An antibody approaching this site on a STAS-like domain-containing protein from Stenotrophomonas faces a mixed chemical problem. A helical stretch sets arginines beside aliphatic side chains, so charges that are costly to strip of water lie next to surfaces that are easily buried. All structures and binding outcomes described here come from computation, and none has been measured.

The target sequence is: MGIQMTSPTSSDVFVVHDICPNTTTRPNGLVARRLLRSALRQPNAVTVDLQGVVLTPSFADEFLGVLLVELGEPAFRQAVKIVNVQGASRTLLQQVLARRAAHPFADVAAHNNLHAR

The starting antibody Fv is: VH: DVQLQESGPSLVKPSQTLSLTCSVTGDPIHRGFPSWIRKFPGNRLEYMGYVDAGGNDDYNPSLKSRISITRDTSKNQYYLDLNSVTTEDTATYYCANLDIPYWGQGTLVTVSA VL: DIVLTQSPATLSVTPGNSVSLSCRASQSEFPVTHWYQQKSHESPRLLIKYTKKRESGIPSRFSGSGSGTDFTLSINSVETEDFGMYFCQQLTGYFVTFGGGTKLEIK

Folding the sequences together gives this model.
Amino acid sequence: MGIQMTSPTSSDVFVVHDICPNTTTRPNGLVARRLLRSALRQPNAVTVDLQGVVLTPSFADEFLGVLLVELGEPAFRQAVKIVNVQGASRTLLQQVLARRAAHPFADVAAHNNLHAR
Amino acid sequence: DVQLQESGPSLVKPSQTLSLTCSVTGDPIHRGFPSWIRKFPGNRLEYMGYVDAGGNDDYNPSLKSRISITRDTSKNQYYLDLNSVTTEDTATYYCANLDIPYWGQGTLVTVSA
Amino acid sequence: DIVLTQSPATLSVTPGNSVSLSCRASQSEFPVTHWYQQKSHESPRLLIKYTKKRESGIPSRFSGSGSGTDFTLSINSVETEDFGMYFCQQLTGYFVTFGGGTKLEIK
């Protein structure tokens, strides 16, 4: 399962570093996902620019893993183009997305409980 | 093209339950976070709560003891029930889905004896 | 809980002049701000998303800026149709928080 990695020139660019100053926790991943969903109002592709971003498993899963589940894998791949992913974050992101494609509801029970601050 | 339309009573007596319906056309209601928002006479906006794509709901803590938001995906509708209203619940009530984003036109509900 | 404090509460301006509306957040946990305009008897209209990105169809005289806890909506050369209420908004997990609003009125 591959993620399309292309250089963006589109006006539909979601620059994660500019939009999400904290990319380490699941609650921040939730907010990032909601902002990205807002940018996907039509079946237009949005380029997600990860320049300068080091992903954690929790943030990556909540931001993009859960989005893949919400859209379904074919629609996710068509709607979301991910660029500027560095080194270890690429492998991490691929693993997160592959896991959700295979097991979409793993750990879903924590989804509605934002008790930790 | 997506449209949200509020319907329900314009006048409710104190201690009763305020019940409103949001009818959605042009998009399934389970996308994003279908929500209720109200605007008080002083123009202050308050986010009341949501029901999400999985049917999960959560509410503003100030309302949590007396609010319920539910949905019916077969009718493409979602609902607000606010129990034990007082005159302080007089407001314009909007259904909204801010992830899309869309707002309904709003419906004024007056709570008066 | 995040509180968004908008100032001033009312801003009187002569058409043609420029104004700035302030929104201050009590915390900087996720400092991304959207701005809405609401005219009498209308639903809120999204003007600015992601702090500084104008929504499609919004005139270029509107611009947003800010970071951390301090955010600004600027209107360059105010026009008569710009009078009304302005709200800032942030996402807070599954919820949203609105500012108290600024009323823009003719001087």

Numbering runs sequentially along each chain and follows no antibody convention. Binder residues are marked heavy or light; all others belong to the target. At the outset, heavy Asp99 pairs with Arg34, light Glu55 pairs with Arg41, and the light-chain loops gather around Val31 and Leu35.

The first trial combines heavy Phe33Tyr/light Glu29Asp, in CDR-H1 and CDR-L1. The phenylalanine rests on Arg34, and the glutamate grazes Asn28. As far as predicted binding goes, the pair is beneficial, and it becomes the best design so far. The tyrosine keeps the Arg34 contact, while the aspartate brushes Asn22 and Asn28. The pose shifts, giving light Phe95 a backbone hydrogen bond to Arg34 and taking light Val32 off Ile19. That bond may help, but neither change can be credited alone.

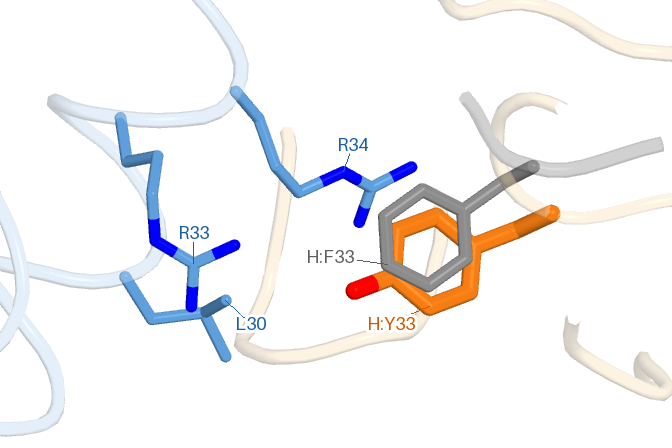
Heavy Phe33Tyr beside Leu30, Arg33 and Arg34, with the old side chain gray, the new one orange and target residues blue. The close-ups each come from a single predicted structure, whose polar contacts are dashed; the text goes by what most predictions agree on, which may be fewer bonds.

The next trial, light Val96Glu, replaces a CDR-L3 valine at the fringe of Arg34. Modelled binding is far worse than that of the best design so far. The glutamate forms a salt bridge with Arg34, but backbone hydrogen bonds from heavy Asp99 to Ser38 and heavy Ile100 to Arg41 disappear. Since Arg34 already has an acidic partner, another may disturb CDR-H3 without repaying the cost of its own desolvation.

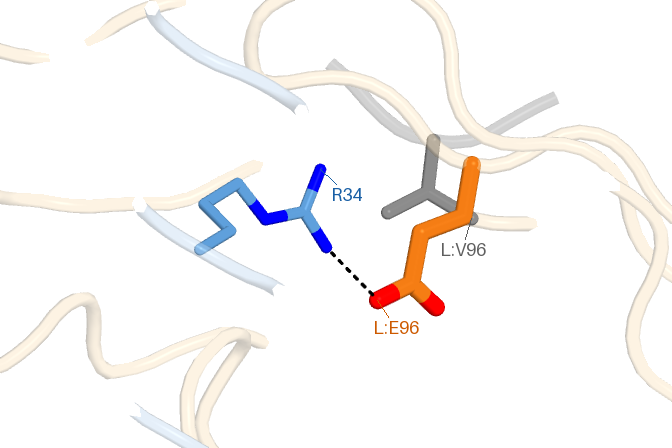
Light Val96Glu beside Arg34.

In heavy Gly54Phe/light Leu91Ile, the CDR-H2 glycine has no lasting contact, whereas the CDR-L3 leucine lies against Val31, Arg34 and Leu35. Computationally, this variant binds favorably compared with the best design so far, and both changes are carried forward. The isoleucine keeps the leucine's partners, and the phenylalanine reaches Val69, Phe105 and Val108. Added nonpolar burial or a better fit of the branched isoleucine could each be responsible.

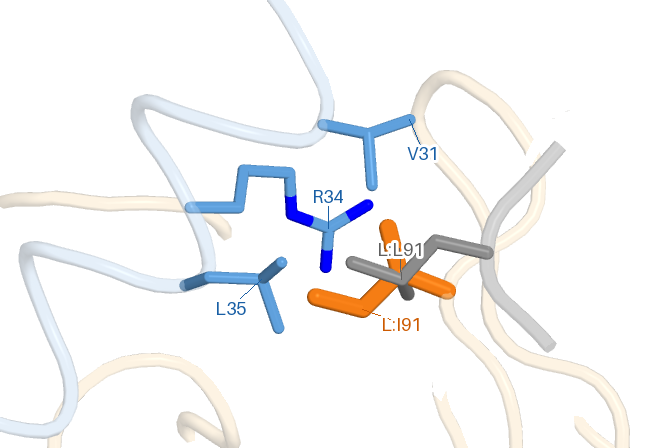
Light Leu91Ile among Val31, Arg34 and Leu35.

Light Ile91Glu/Tyr94Asn alters that isoleucine and a CDR-L3 tyrosine, which lies on Leu30, Leu114 and His115 and hydrogen-bonds to Arg34 through its backbone. The predicted effect is severely detrimental, and no reliable binding arrangement emerges. Placing a charge against aliphatic residues and removing an aromatic surface are both plausible causes.

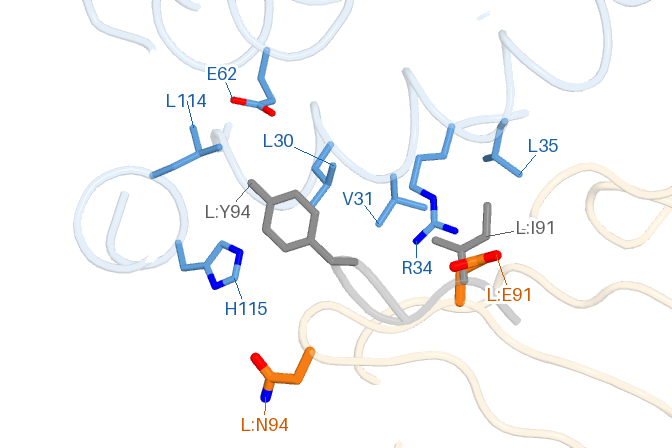
Light Ile91Glu/Tyr94Asn laid onto the earlier pose, near Leu30, Val31, Arg34, Leu35, Leu114 and His115.

Heavy Asp99Thr/Ile100Gln falls in CDR-H3. The aspartate packs and pairs with Arg34 and hydrogen-bonds to Ser38, while the isoleucine now only skims Arg37, Ser38 and Arg41. Expected binding is far below that of the best design so far, with no trustworthy pose. Threonine cannot supply the salt bridge, a likely reason, although the glutamine may contribute.

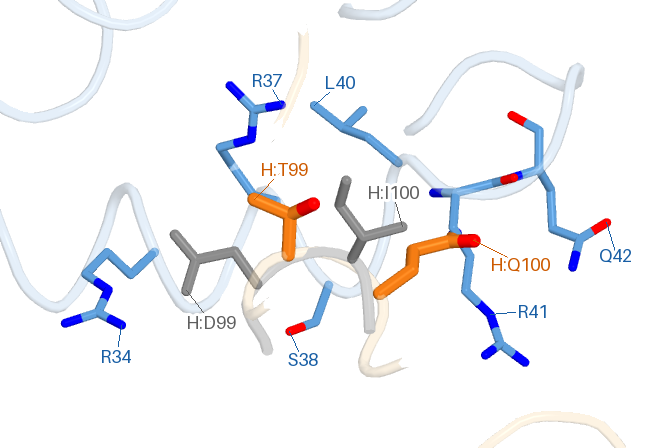
Heavy Asp99Thr/Ile100Gln laid onto the earlier pose, near Arg34, Arg37, Ser38 and Arg41.

Light Tyr94Asn/Phe95Gly replaces adjacent aromatic residues whose backbones both hydrogen-bond to Arg34. In the computation, this variant binds very unfavorably compared with the best design so far, and its placement is uncertain. Losing the rings and admitting a flexible glycine may loosen the loop that presents those backbone groups.

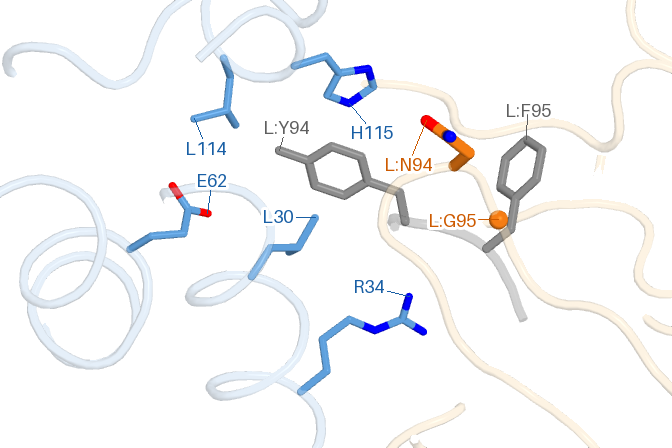
Light Tyr94Asn/Phe95Gly laid onto the earlier pose, near Leu30, Arg34, Leu114 and His115.

Heavy Tyr50Ser/light Lys49Arg changes a CDR-H2 tyrosine that hydrogen-bonds to His111 and a framework lysine at the edge of Ser38 and Ala39. For predicted binding, the combination is detrimental. The serine makes no lasting contact, and the arginine hydrogen-bonds to Ser38 but brings its charge close to Arg41. Heavy Phe54 gains Val66, while heavy Asn56 leaves His111 and light Ile91 leaves Val31 and Leu35. Repulsion and lost packing may outweigh the new bonds.

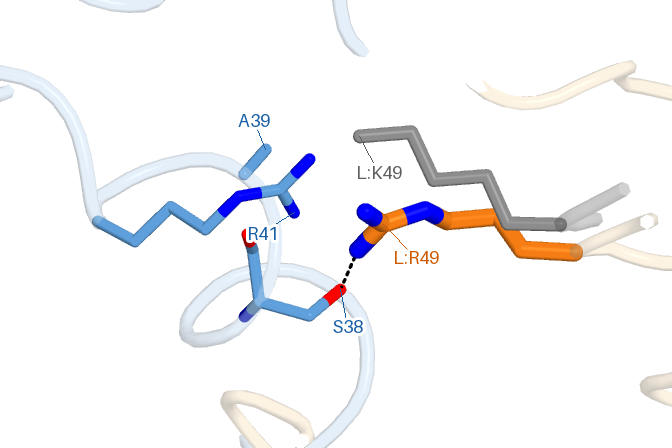
Light Lys49Arg beside Ser38, Ala39 and Arg41.

Light Phe95Pro changes only the CDR-L3 residue whose recorded hold on Arg34 runs through its backbone. Modelled binding is much worse than that of the best design so far, and no dependable pose is found. Proline restricts backbone angles and lacks an amide hydrogen, so it probably distorts the loop.

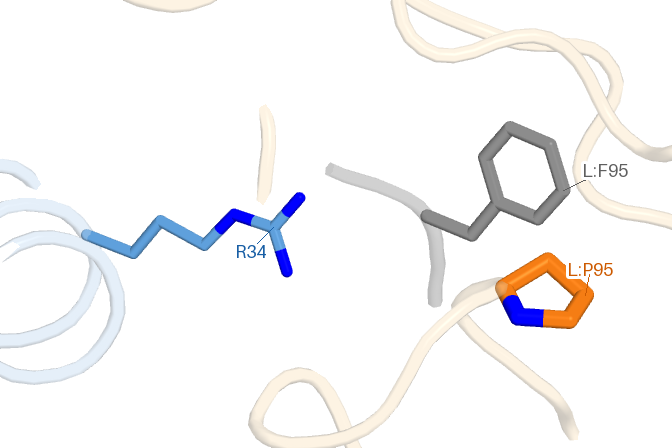
Light Phe95Pro with Arg34.

Light Phe95Tyr adds a hydroxyl to the same residue. Computationally, it binds unfavorably compared with the best design so far. The pose shifts and the tyrosine loses touch with the target. Heavy Gly32 gains a backbone hydrogen bond to Arg37, but heavy Asp99 loses its backbone-to-backbone bond with Ser38, and packing on His111 and Asn28 is lost. This position apparently positions the loop, leaving little tolerance even for a similar ring.

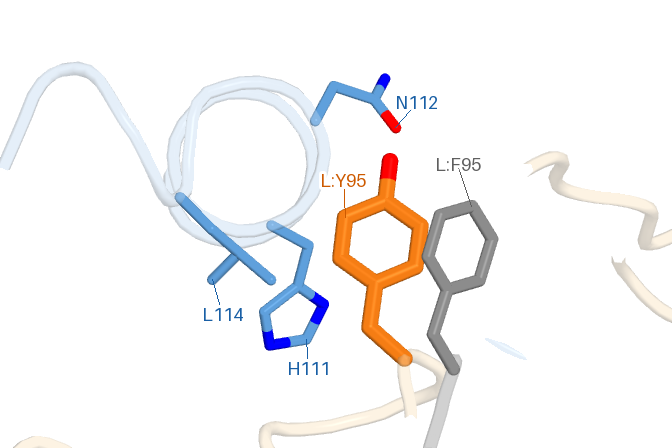
Light Phe95Tyr near His111, Asn112 and Leu114, with the old binder laid onto the new pose.

Light Lys49Leu returns to the framework lysine bordering Ser38 and Ala39. As far as predicted binding goes, the change is beneficial, and it is retained. Leucine only brushes Ser38 and Arg41; elsewhere, light Asp29 gains a backbone hydrogen bond to Asn22 and light Tyr94 leaves Leu114. Removing positive charge near Arg41 is the likely advantage, consistent with the poorer variant that carried arginine here.

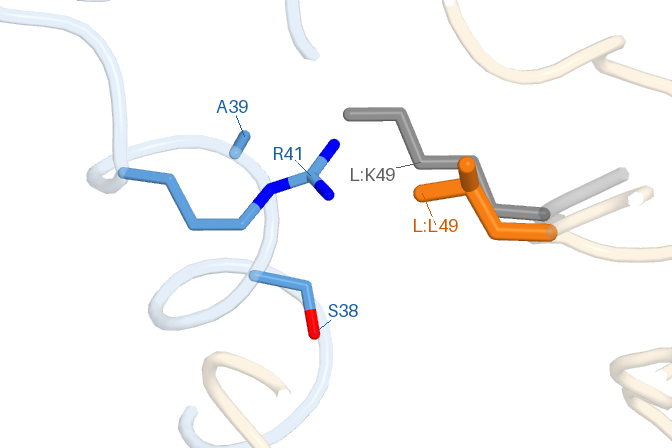
Light Lys49Leu beside Ser38, Ala39 and Arg41.

Light Phe30Thr replaces a CDR-L1 ring lying across Cys20, Asn28, Val31, Ala32 and Leu35. Expected binding is on par with that of the best design so far, which stays unchanged. Threonine merely grazes Pro21, but light Val32 regains Ile19 and light Tyr94 regains Leu114. These contacts may compensate, so extensive packing need not make a residue indispensable.

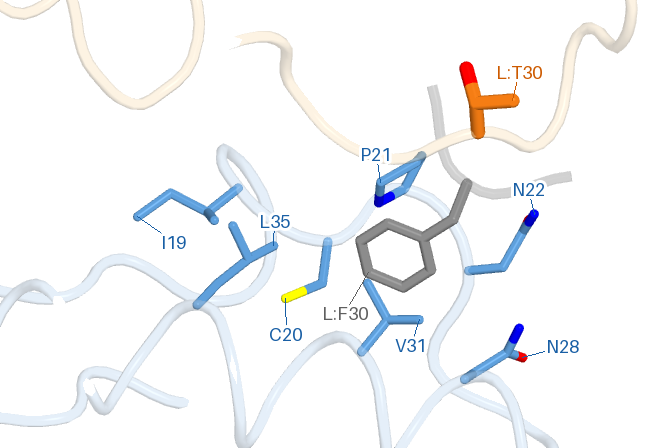
Light Phe30Thr near Cys20, Pro21, Asn28, Val31 and Leu35.

Heavy Ile100Arg/light Val96Glu changes the isoleucine, which now packs on Arg41 and bonds to it through the backbone, and the valine bordering Arg34. In the computation, the variant binds far less favorably than the best design so far. The glutamate again pairs with Arg34, while the arginine abandons Arg41 and just reaches Leu40. New contacts with Arg37, Val66 and Glu70 accompany losses at Ile19 and Asn22. The glutamate alone could explain the decline, leaving the arginine's role unresolved.

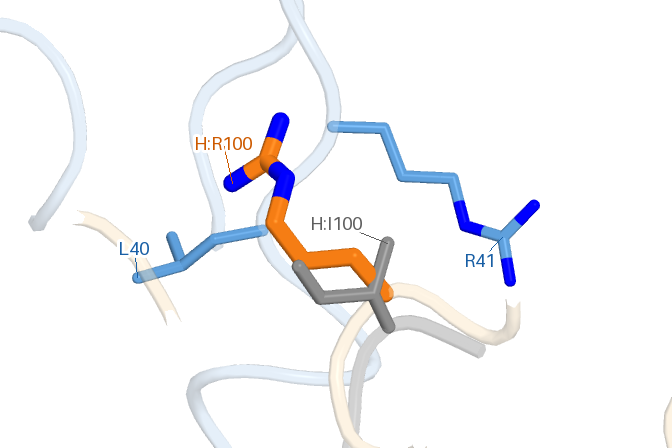
Heavy Ile100Arg beside Leu40 and Arg41.

Heavy Phe54Val shrinks the CDR-H2 side chain that at this stage rests on Val108. For predicted binding, the change is neutral, and phenylalanine stays. Valine makes no lasting contact, suggesting that this peripheral packing contributes little. The earlier gain may therefore have come from light Leu91Ile or simply from replacing glycine.

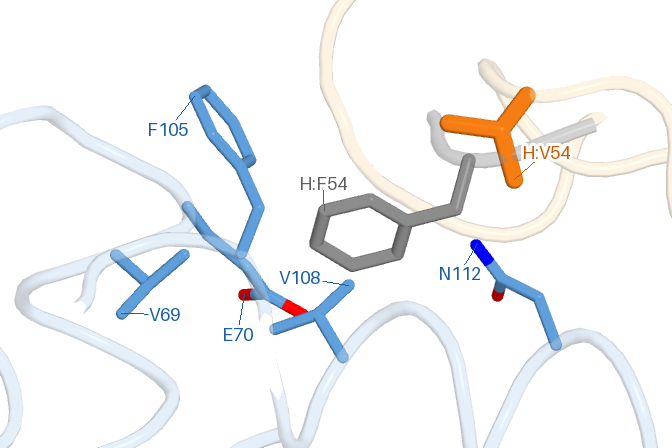
Heavy Phe54Val near Val69, Phe105 and Val108.

Light Val96Glu is then tried alone with light Leu49 in place, the valine still barely reaching Arg34. Modelled binding is far worse than that of the best design so far. The salt bridge forms and heavy Tyr33 bonds to Glu70, but the backbone bonds from heavy Ile100 to Arg41 and light Asp29 to Asn22 are lost. The new ion pair again seems to unsettle the surrounding fit.

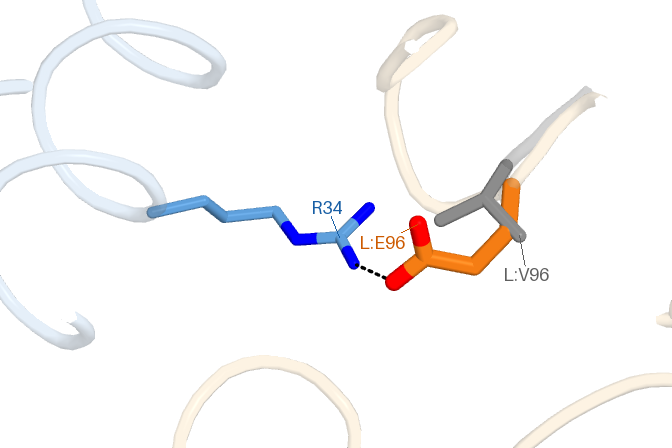
Light Val96Glu with Arg34.

Light Pro31Arg/Val96Glu changes that valine along with a CDR-L1 proline resting on Pro21. Computationally, the variant binds very unfavorably compared with the best design so far. The arginine keeps Pro21 and bonds to the backbone of His17, and the glutamate pairs with Arg34. The shifted pose adds contacts with Arg37, Ala39 and Val66 but sacrifices the same bonds to Arg41 and Asn22, along with light Ile91's packing on Val31. The glutamate is again the likeliest cause.

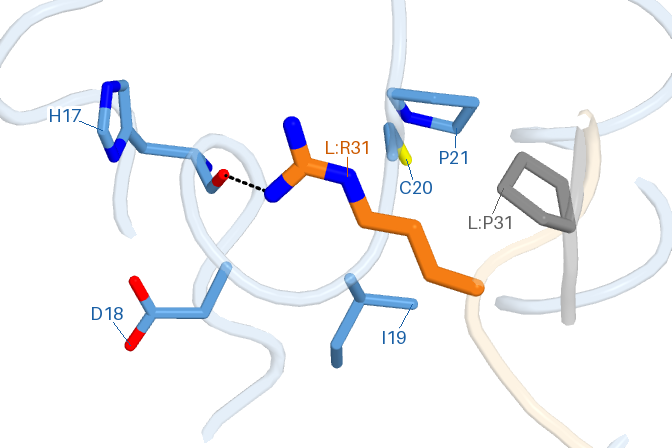
Light Pro31Arg near His17, Asp18, Ile19, Cys20 and Pro21.

Heavy Tyr33Ile/light Phe95Tyr alters the ring lying on Arg34 and the residue bonded to it through the backbone. The predicted effect on binding is detrimental. Isoleucine still packs on Arg34, but the new tyrosine only grazes it. As the pose shifts, packing on Arg37 and Leu114 appears, while contacts with Ile19, Asn22 and Arg41 are lost. Light Phe95Tyr was already unfavorable alone, so the isoleucine cannot be judged separately.

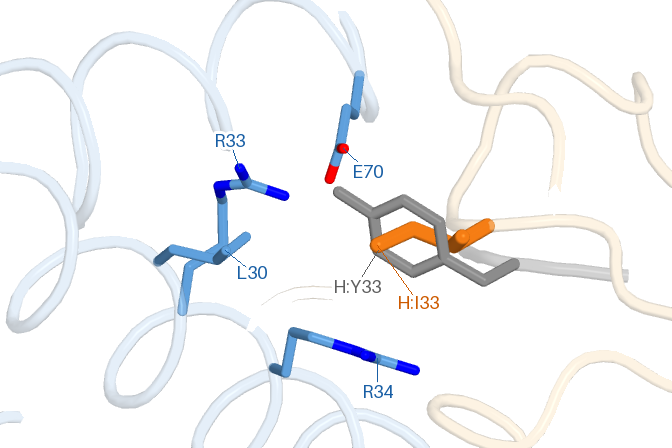
Heavy Tyr33Ile near Leu30, Arg33, Arg34 and Glu70.

The best design overall carries heavy Phe33Tyr/Gly54Phe and light Glu29Asp/Lys49Leu/Leu91Ile. It is predicted to bind far better than the starting antibody, with a confidently modelled interface.

Its sequence is: VH: DVQLQESGPSLVKPSQTLSLTCSVTGDPIHRGYPSWIRKFPGNRLEYMGYVDAFGNDDYNPSLKSRISITRDTSKNQYYLDLNSVTTEDTATYYCANLDIPYWGQGTLVTVSA VL: DIVLTQSPATLSVTPGNSVSLSCRASQSDFPVTHWYQQKSHESPRLLILYTKKRESGIPSRFSGSGSGTDFTLSINSVETEDFGMYFCQQITGYFVTFGGGTKLEIK

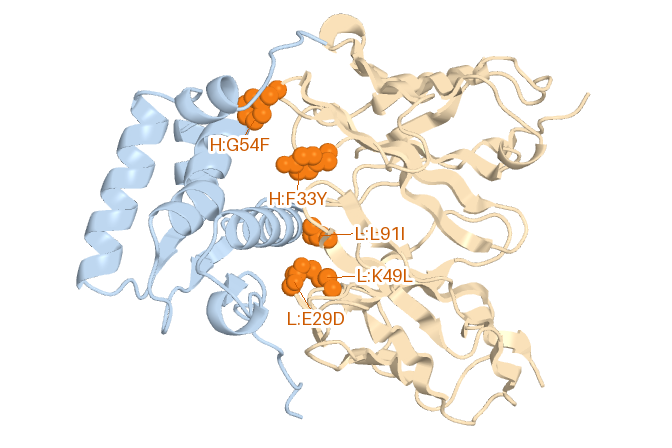
The final complex, with the target pale blue, the binder pale orange and side chains that differ from the start as orange spheres.

The predictions favor a binder organized around Arg34, with aspartate at heavy 99 as its charged partner, tyrosine at heavy 33 packing against it, and the backbone of light 93 to 95 supplying hydrogen bonds. They favor keeping tyrosine at light 94, phenylalanine at light 95 and an aliphatic residue at light 91 against Val31 and Leu35. Near Arg41, they favor uncharged leucine at light 49, alongside heavy Ile100 and light Glu55, although the latter two were never changed in isolation. Light Tyr50 covers Ile19 and Leu35 but is untested, while light 30 and heavy 54 tolerate smaller side chains.

The predictions disfavor positive charge at light 49, proline or tyrosine at light 95, and above all glutamate at light 96, whose extra salt bridge comes with losses elsewhere in the interface.